The target is a UspA domain-containing protein from Pseudomonas, or possibly one domain of it, and the binder is a 120-residue nanobody.

Target sequence: MQSLMLATDLSSAAEPALRRAAALARKYHCPWFILHVVEDETPQAGQQSAGHLERRMEMLARLAGRAPEIWIEHGDVVDQVMACARWAEVDLLVLGAGSLGGYLRDLPCEMLVVPHARNAKAA

Starting nanobody: EVQLVESGGGLVQAGGSLRLSCAASGFTLSDYSSYWYRQAPGKEREWVAAIQILGITNYADSVKGRFTISRDNSKNTVYLQMNSLKPEDTAVYYCNVFRFGRSRGGANYWGQGTQVTVSS

Co-folded model of the target and the binder:
């Protein structure tokens, strides 16, 4: 494994996927990035999402043994996830549980769907 | 030949400043995300700072407000400005750069490290 990505909506319910991605990056000693797609076109929405991940960066780097890249994209979630996976040539896409995986067609890598946190309502 | 060389380390008194440089040759640094890590004797390597391709910067909590990562594309060099240095900043500092997309020349490069020693 040379690299992996996590696509996340930054919700607390998606926390298990985030921790799983970090653990896999540590296991394989590989670079990784976290993608969040902001459907709101305002720059402030992107800045808020980046700030959320920035506040957690030290914890994420400790979990994975290396800092992730943070990728904030604007637009359609499915389109951006597919485009980033293709462009980055990752070996693995990690997702939280939900309906997104059913919309990813012709993904060029392996996909791992991680169940949401206990007591979270599934989408 | 691909090279990534750190410099600018040394001995400095607490409260002082140093600027580390990481000069790249054999590739274009602006195509890569750049990172600084450090390792103190007997401790695990820890992440210090990052600057992504698009210029987004992130810092470990222990260095926020004191350290600044920057990139000068004309010199193919990434920097770490370290102000208000403390004895606990004593470590070997490593430059790391990474680019996704191996079919487009993506790679993971590490420097050899530069020693920073902060005396009280």
């Amino acid at each position: 494994m040379q690299s992996l990505m996590l696509a996340t909506d930054l919700s607390s319910a998606a926390e298990p996927a985030l921790r799983r991605a970090a653990a896999l990056a540590r296991k394989y000693h590989c670079p990784w990035f976290i993608l969040h797609v902001v459907e709101d076109e305002t720059p402030q929405a992107g800045q808020q999402s980046a700030g959320h991940l920035e506040r957690r960066m030290e914890m994420l780097a400790r979990l994975a043994g290396r800092a992730p890249e943070i990728w904030i994209e604007h637009g359609d979630v499915v389109d951006q996830v597919m485009a980033c996976a293709r462009w980055a040539e990752v070996d693995l896409l990690v997702l939280g549980a939900g309906s997104l995986g059913g919309y990813l067609r012709d993904l060029p890598c392996e996909m791992l769907v991680v169940p949401h946190a206990r007591n979270a309502k599934a989408a | 030949e691909v090279q990534l060389v750190e410099s600018g380390g040394g001995l400095v008194q607490a409260g002082g400043s140093l600027r580390l440089s990481c000069a790249a040759s054999g590739f274009t640094l602006s195509d890569y995300s750049s990172y600084w890590y450090r390792q103190a004797p007997g401790k695990e390597r820890e992440w210090v700072a990052a600057i992504q391709i698009l210029g987004i910067t992130n810092y470990a909590d222990s260095v926020k407000g004191r350290f600044t990562i920057s990139r000068d594309n004309s010199k193919n060099t990434v920097y770490l400005q370290m102000n208000s240095l403390k004895p606990e900043d004593t470590a070997v500092y490593y430059c790391n750069v990474f680019r996704f997309g191996r079919s487009r020349g993506g790679a993971n490069y590490w420097g050899q490290g530069t020693q920073v020693t902060v005396s009280s």

Residues are numbered sequentially along each chain, with no antibody numbering scheme. The site on the target centres on the strand residues W32, F33, E69 and W71. It is flanked on one side by Q2, S3 and the stretch from W87 to E89, and on the other by the loop around R66 and the helix bearing M57 and E58. The nanobody's CDR3 covers the first flank, while its framework lies against the second.

Nothing here is measured: the structures are computed, and each change in binding reflects how a structure prediction model rates the variant's interface. Every variant is built on, and compared with, the best design so far, called the incumbent.

## Variant 1: F100Y

F100Y, in CDR3, is expected to hurt badly. The original phenylalanine sits among the target's S3, W32, F33, E69, W71, A88 and V90, a largely nonpolar pocket. With tyrosine, the complex cannot be modelled with confidence. The added hydroxyl may be too long or too polar for the space, so the incumbent keeps F100.

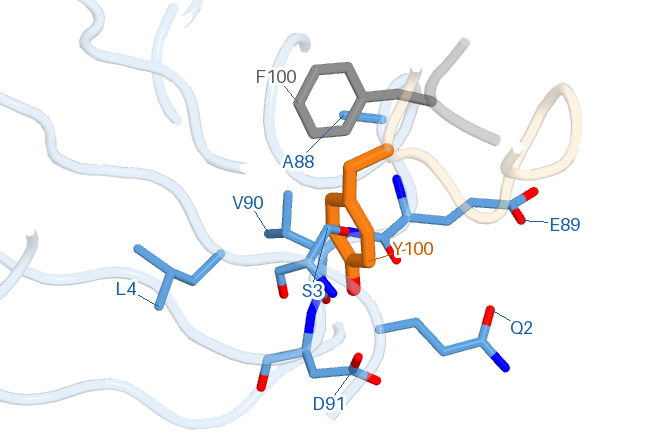
F100Y laid onto the earlier pose near target S3, A88 and V90, with the old side chain gray, the new one orange and target residues blue. Here and below, any dashes link polar atoms that lie close in one sampled model; only those that persist from model to model count as bonds in the text.

## Variant 2: F100S and R104L

With F100S and R104L together in CDR3, predicted binding is much weaker, and no reliable pose emerges. Serine would leave the phenylalanine's pocket mostly empty. Leucine cannot reproduce the arginine's salt bridge to target E89 or its hydrogen bond to the backbone of target W87. Either loss could be responsible, and both mutations are dropped.

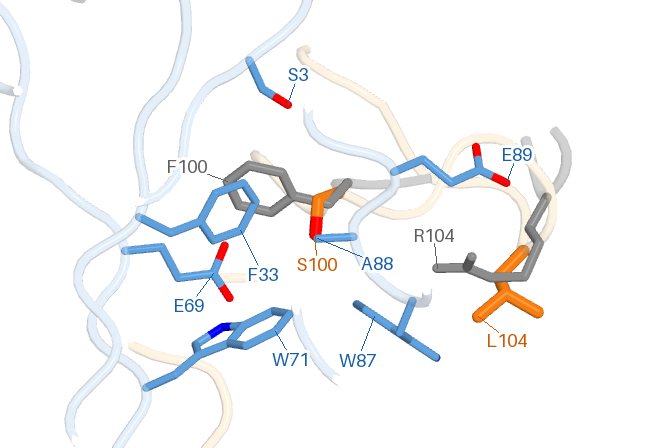
F100S and R104L with target F33, W71, W87 and E89.

## Variant 3: R104K

Predicted binding is weaker with R104K. Arginine lies against target W87, hydrogen bonds to its backbone and pairs with E89, whereas lysine makes no lasting contact. Positive charge alone seems insufficient: the flat guanidinium group probably suits a tryptophan neighbour better than a small amine does. R104 stays.

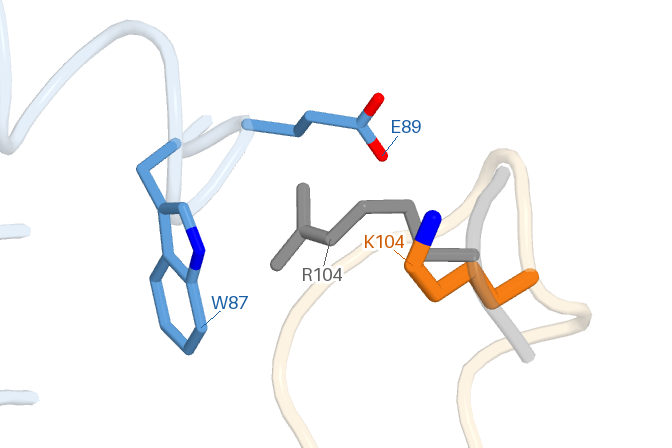
R104K beside target W87 and E89.

## Variant 4: S33G and Y35R

The CDR1 pair S33G and Y35R is expected to hurt severely. In the incumbent, both residues hydrogen bond to target E69, and Y35 also rests on A67. Glycine has no hydroxyl to offer, and arginine replaces a rigid ring with a flexible, charged chain. The variant has no dependable pose, the two effects cannot be separated, and neither mutation is kept.

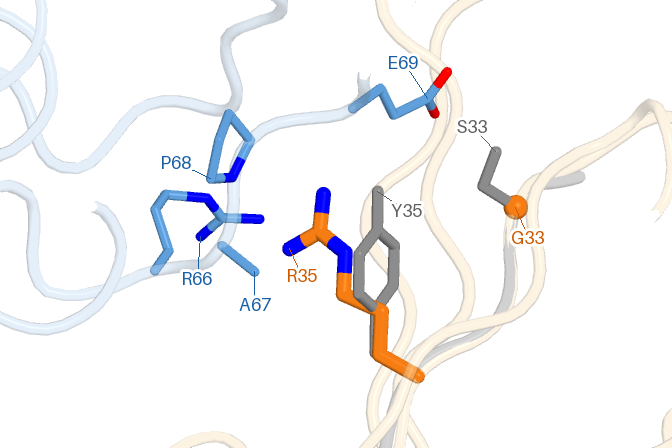
Y35R and S33G laid onto the earlier pose, with target R66, A67, P68 and E69.

## Variant 5: G101R

G101R, in CDR3, makes predicted binding far weaker. The glycine forms a backbone-to-backbone hydrogen bond with target A88, which brings the two chains close. Arginine leaves the binding mode uncertain, perhaps because a large side chain has no room here or the loop needs glycine's freedom to bend. The incumbent is unchanged.

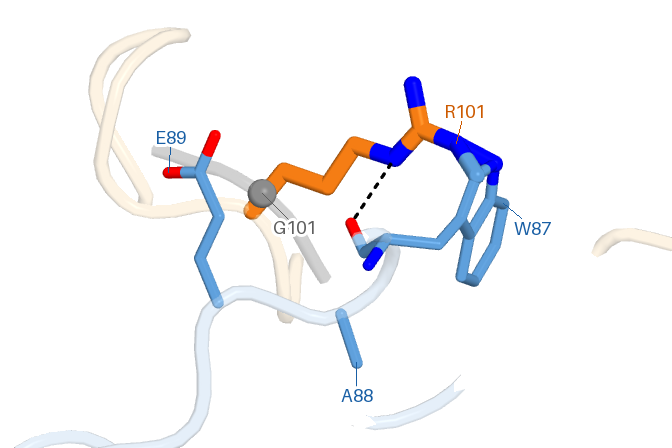
G101R near target W87, A88 and E89.

## Variant 6: L54N

L54N, in CDR2, is expected to help. Neither leucine nor asparagine makes a persistent contact with the target, so the contacts do not explain the gain. A polar residue may simply suit this loop position better. The variant becomes the incumbent, and N54 is carried forward.

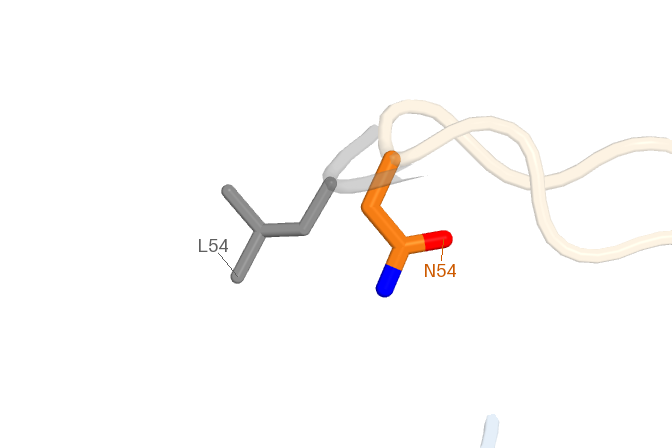
L54N, with no target residue close enough to be drawn.

## Variant 7: G106S

With G106S in CDR3, predicted binding is much weaker. The glycine has no regular contact with the target, and serine only grazes Q2, S3 and A88. The larger change is at the binder's R102, which loses its hold on target Q2 and its backbone hydrogen bond to E89, and leans on W87 instead. This suggests that G106 supports the loop's shape, and it is retained.

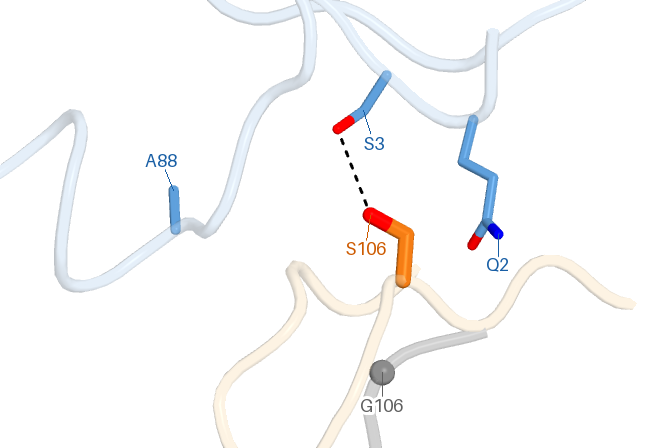
G106S near target Q2, S3 and A88, with the old binder laid onto the new pose.

## Variant 8: S33E

S33E in CDR1 is expected to hurt greatly. Serine hydrogen bonds to target E69, while glutamate would bring a longer, negatively charged side chain up to that carboxylate. Repulsion and crowding are plausible reasons why no trustworthy pose is found. S33 remains.

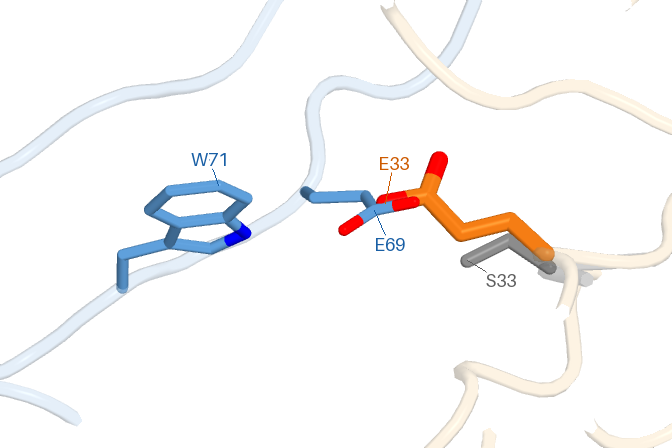
S33E laid onto the earlier pose beside target E69 and W71.

## Variant 9: R102G

Predicted binding becomes far weaker with R102G. This CDR3 arginine packs against and hydrogen bonds to target Q2, forms a salt bridge with D91, and bonds to E89 through its backbone. Glycine removes the side chain and probably loosens the loop as well. The model cannot place the variant confidently, and the incumbent stands.

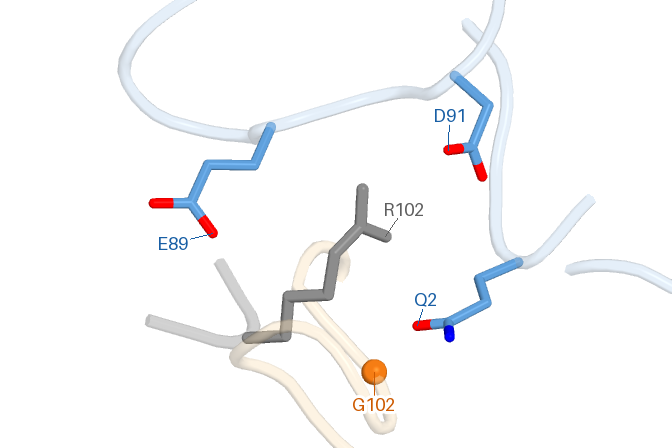
R102G laid onto the earlier pose, with target Q2, E89 and D91.

## Variant 10: R102G and G106S

Combining R102G with G106S again gives much weaker predicted binding. The arginine's side chain is no longer there to reach target Q2 and D91, and the complex has no convincing pose. Each mutation is damaging alone, and there is no sign that one compensates for the other. Both are discarded.

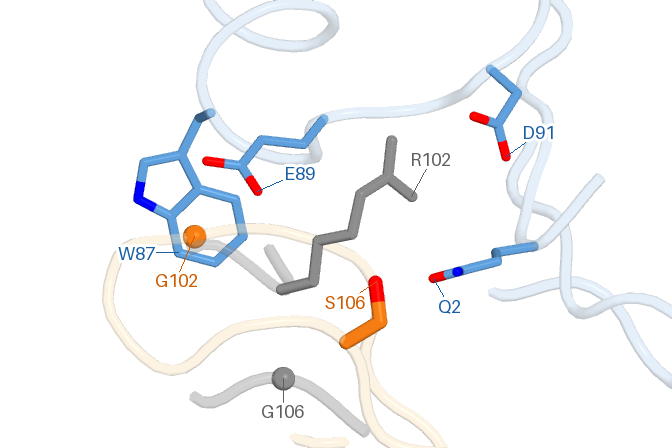
R102G and G106S laid onto the earlier pose near target Q2, W87, E89 and D91.

## Variant 11: N108D

N108D, late in CDR3, is expected to help. Asparagine only brushes target P31 and R66, but aspartate packs against P31 and forms a salt bridge with R66. Because the two side chains are nearly the same shape, the new charge pairing is the likely source of the gain. D108 joins N54 in the new incumbent.

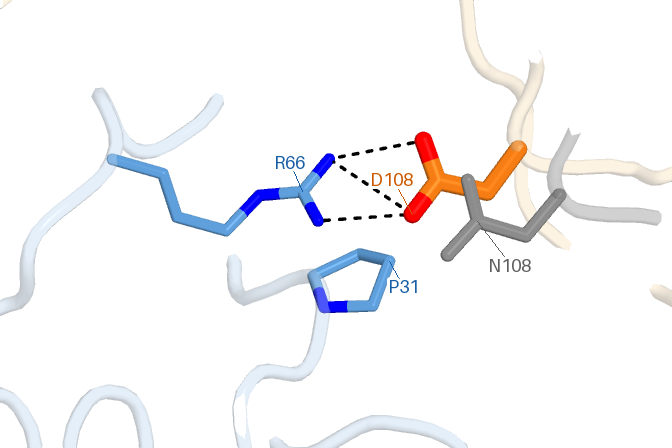
N108D with target P31 and R66.

## Variant 12: F100I and S103W

For F100I with S103W, both in CDR3, predicted binding is far weaker. Isoleucine still touches target S3, F33 and A88 but gives up P31, W32, E69 and W71. Tryptophan loses the hydrogen bonds that serine makes to target E89 through its side chain and backbone, and finds no stable partner.

The disturbance spreads: binder S33 lets go of E69, and R104 leaves W87, which binder R99 now touches. The loop appears to sit differently, though neither mutation can be singled out. Neither is kept.

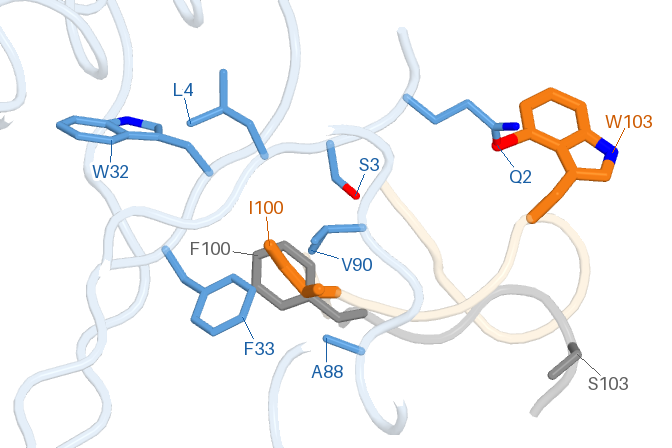
F100I and S103W with target S3, W32, F33 and A88.

## Variant 13: S33D and F100W

S33D in CDR1 and F100W in CDR3 are together expected to hurt heavily. Aspartate would replace a hydrogen bond to target E69 with a like charge, much as glutamate would. Tryptophan may also overfill the pocket by target F33 and W71. With no reliable pose, both explanations remain conjecture, and the incumbent holds.

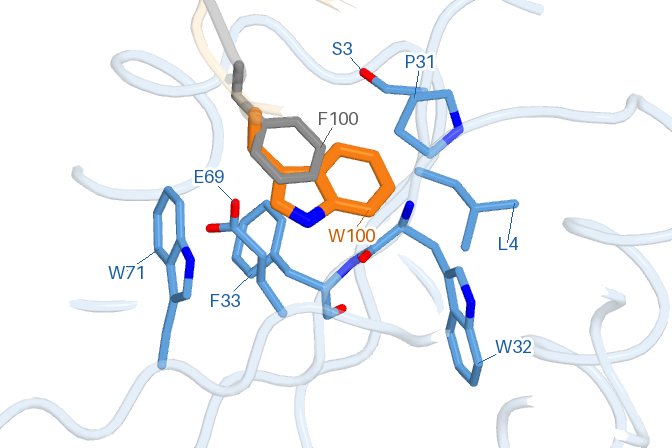
F100W laid onto the earlier pose among target P31, W32, F33, E69 and W71.

## Variant 14: T57I and F98H

Predicted binding is stronger with T57I in CDR2 and F98H in CDR3. Threonine has no steady contact, and isoleucine comes only just within reach of target E54. Histidine keeps the phenylalanine's packing on target P31 but not on E69.

Nearby, binder Q52 and I56 both begin to pack against target I70, so the benefit may come from CDR2 settling closer to that strand. Neither mutation is tested alone, so the credit belongs to the pair. Both enter the incumbent, alongside N54 and D108.

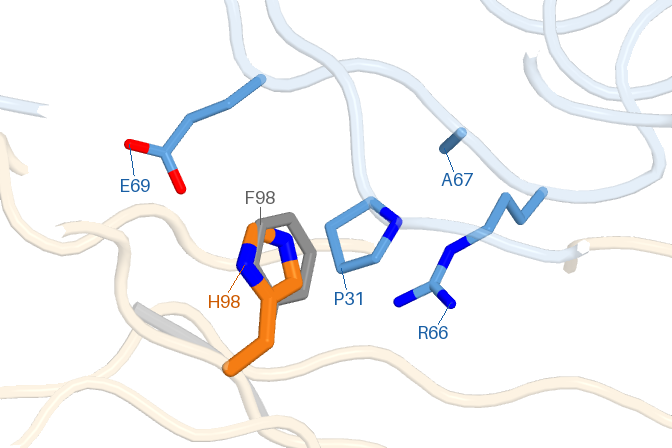
F98H near target P31, R66, A67 and E69.

## Variant 15: Y35R

On its own, Y35R in CDR1 makes predicted binding much weaker. In this incumbent the tyrosine rests on target A67, and with arginine the pose becomes uncertain. Although target E69 offers an opposite charge nearby, so does R66 a like one, and a flat ring probably suits the small nonpolar surface of A67 better. Y35 is retained.

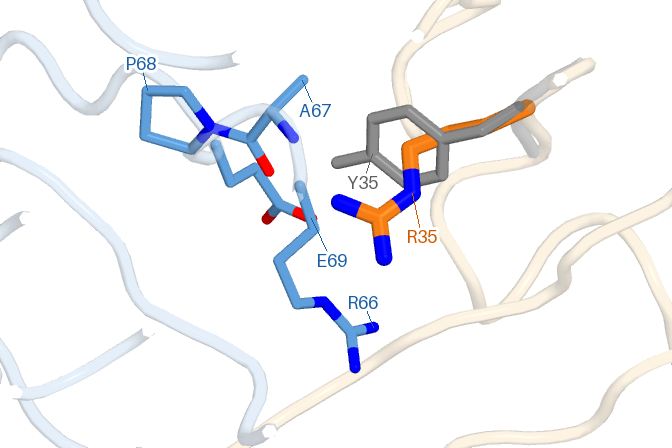
Y35R laid onto the earlier pose, with target R66, A67, P68 and E69.

## Variant 16: F100P

F100P leaves predicted binding essentially unchanged. Proline keeps contact with target F33, W71 and A88 and adds W87, while losing S3, P31, W32 and E69. Meanwhile, binder H98 reaches F33 and R104 forms a salt bridge with E89. These gains, perhaps with a stiffer loop, may offset the smaller side chain. An aromatic ring is therefore not essential here in the model, but with no improvement the incumbent keeps F100.

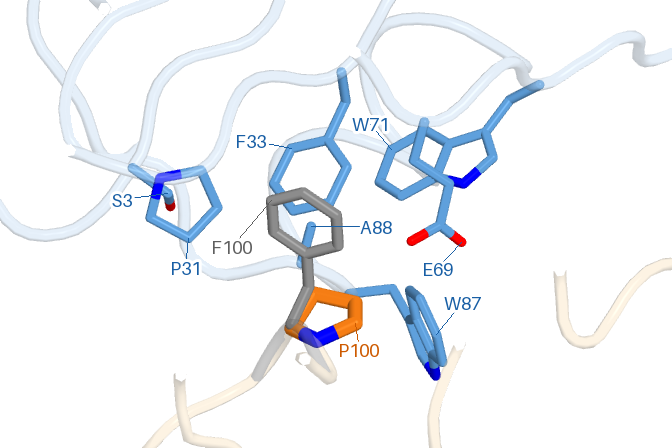
F100P among target F33, W71, W87 and A88.

## Variant 17: D108F

D108F in CDR3 is expected to hurt. Phenylalanine still packs against target P31, but the salt bridge to R66 disappears. Together with the earlier gain from N108D, this suggests that the position rewards negative charge more than nonpolar bulk. D108 stays.

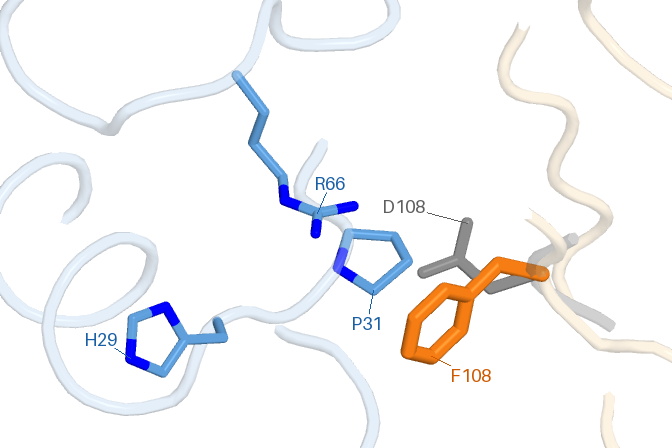
D108F near target H29, P31 and R66.

## What the predictions favor

The best design overall is variant 14, which carries L54N, T57I, F98H and N108D. Its interface is modelled with confidence, and its predicted binding is much stronger than that of the starting nanobody.

Final sequence: EVQLVESGGGLVQAGGSLRLSCAASGFTLSDYSSYWYRQAPGKEREWVAAIQINGIINYADSVKGRFTISRDNSKNTVYLQMNSLKPEDTAVYYCNVHRFGRSRGGADYWGQGTQVTVSS

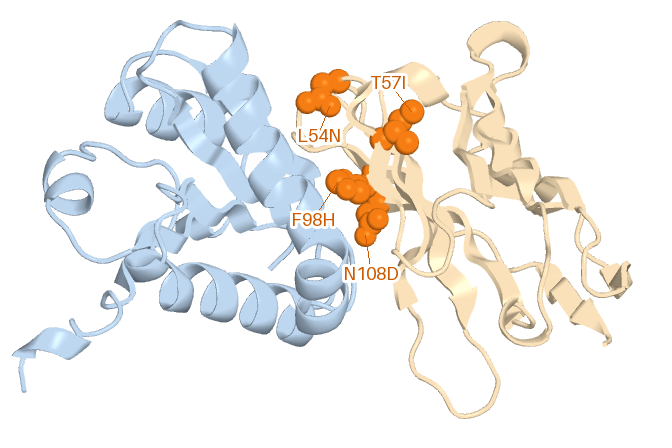
The whole final complex, with the target pale blue, the binder pale orange and the side chains that differ from the start as orange spheres.

CDR3 carries much of the interface. At binder position 100, the predictions favor a nonpolar residue that fits against target F33, W71 and A88: phenylalanine or, about equally, proline. Beyond it they favor glycine at 101 and 106, arginine at 102 for target Q2, and arginine at 104 for target W87. S103 supplies hydrogen bonds to target E89, though it is never varied alone. Position 108 does best with an aspartate facing target R66.

In CDR1, the preferred residues are serine at 33, donating to target E69, and tyrosine at 35, over A67. Asparagine is favored at 54 for reasons the contacts leave open, and I57 and H98 are favored as a pair. The framework's Y37 and W47 pack against the target's R66 loop and neighbouring helix, and E44 pairs with target R26, but these positions are untested.

The changes to avoid are an acid at binder position 33, arginine at 35, tyrosine at 100, loss of the charge at 108, and replacement of the glycines or arginines at 101, 102, 104 and 106, where even lysine for R104 is expected to hurt.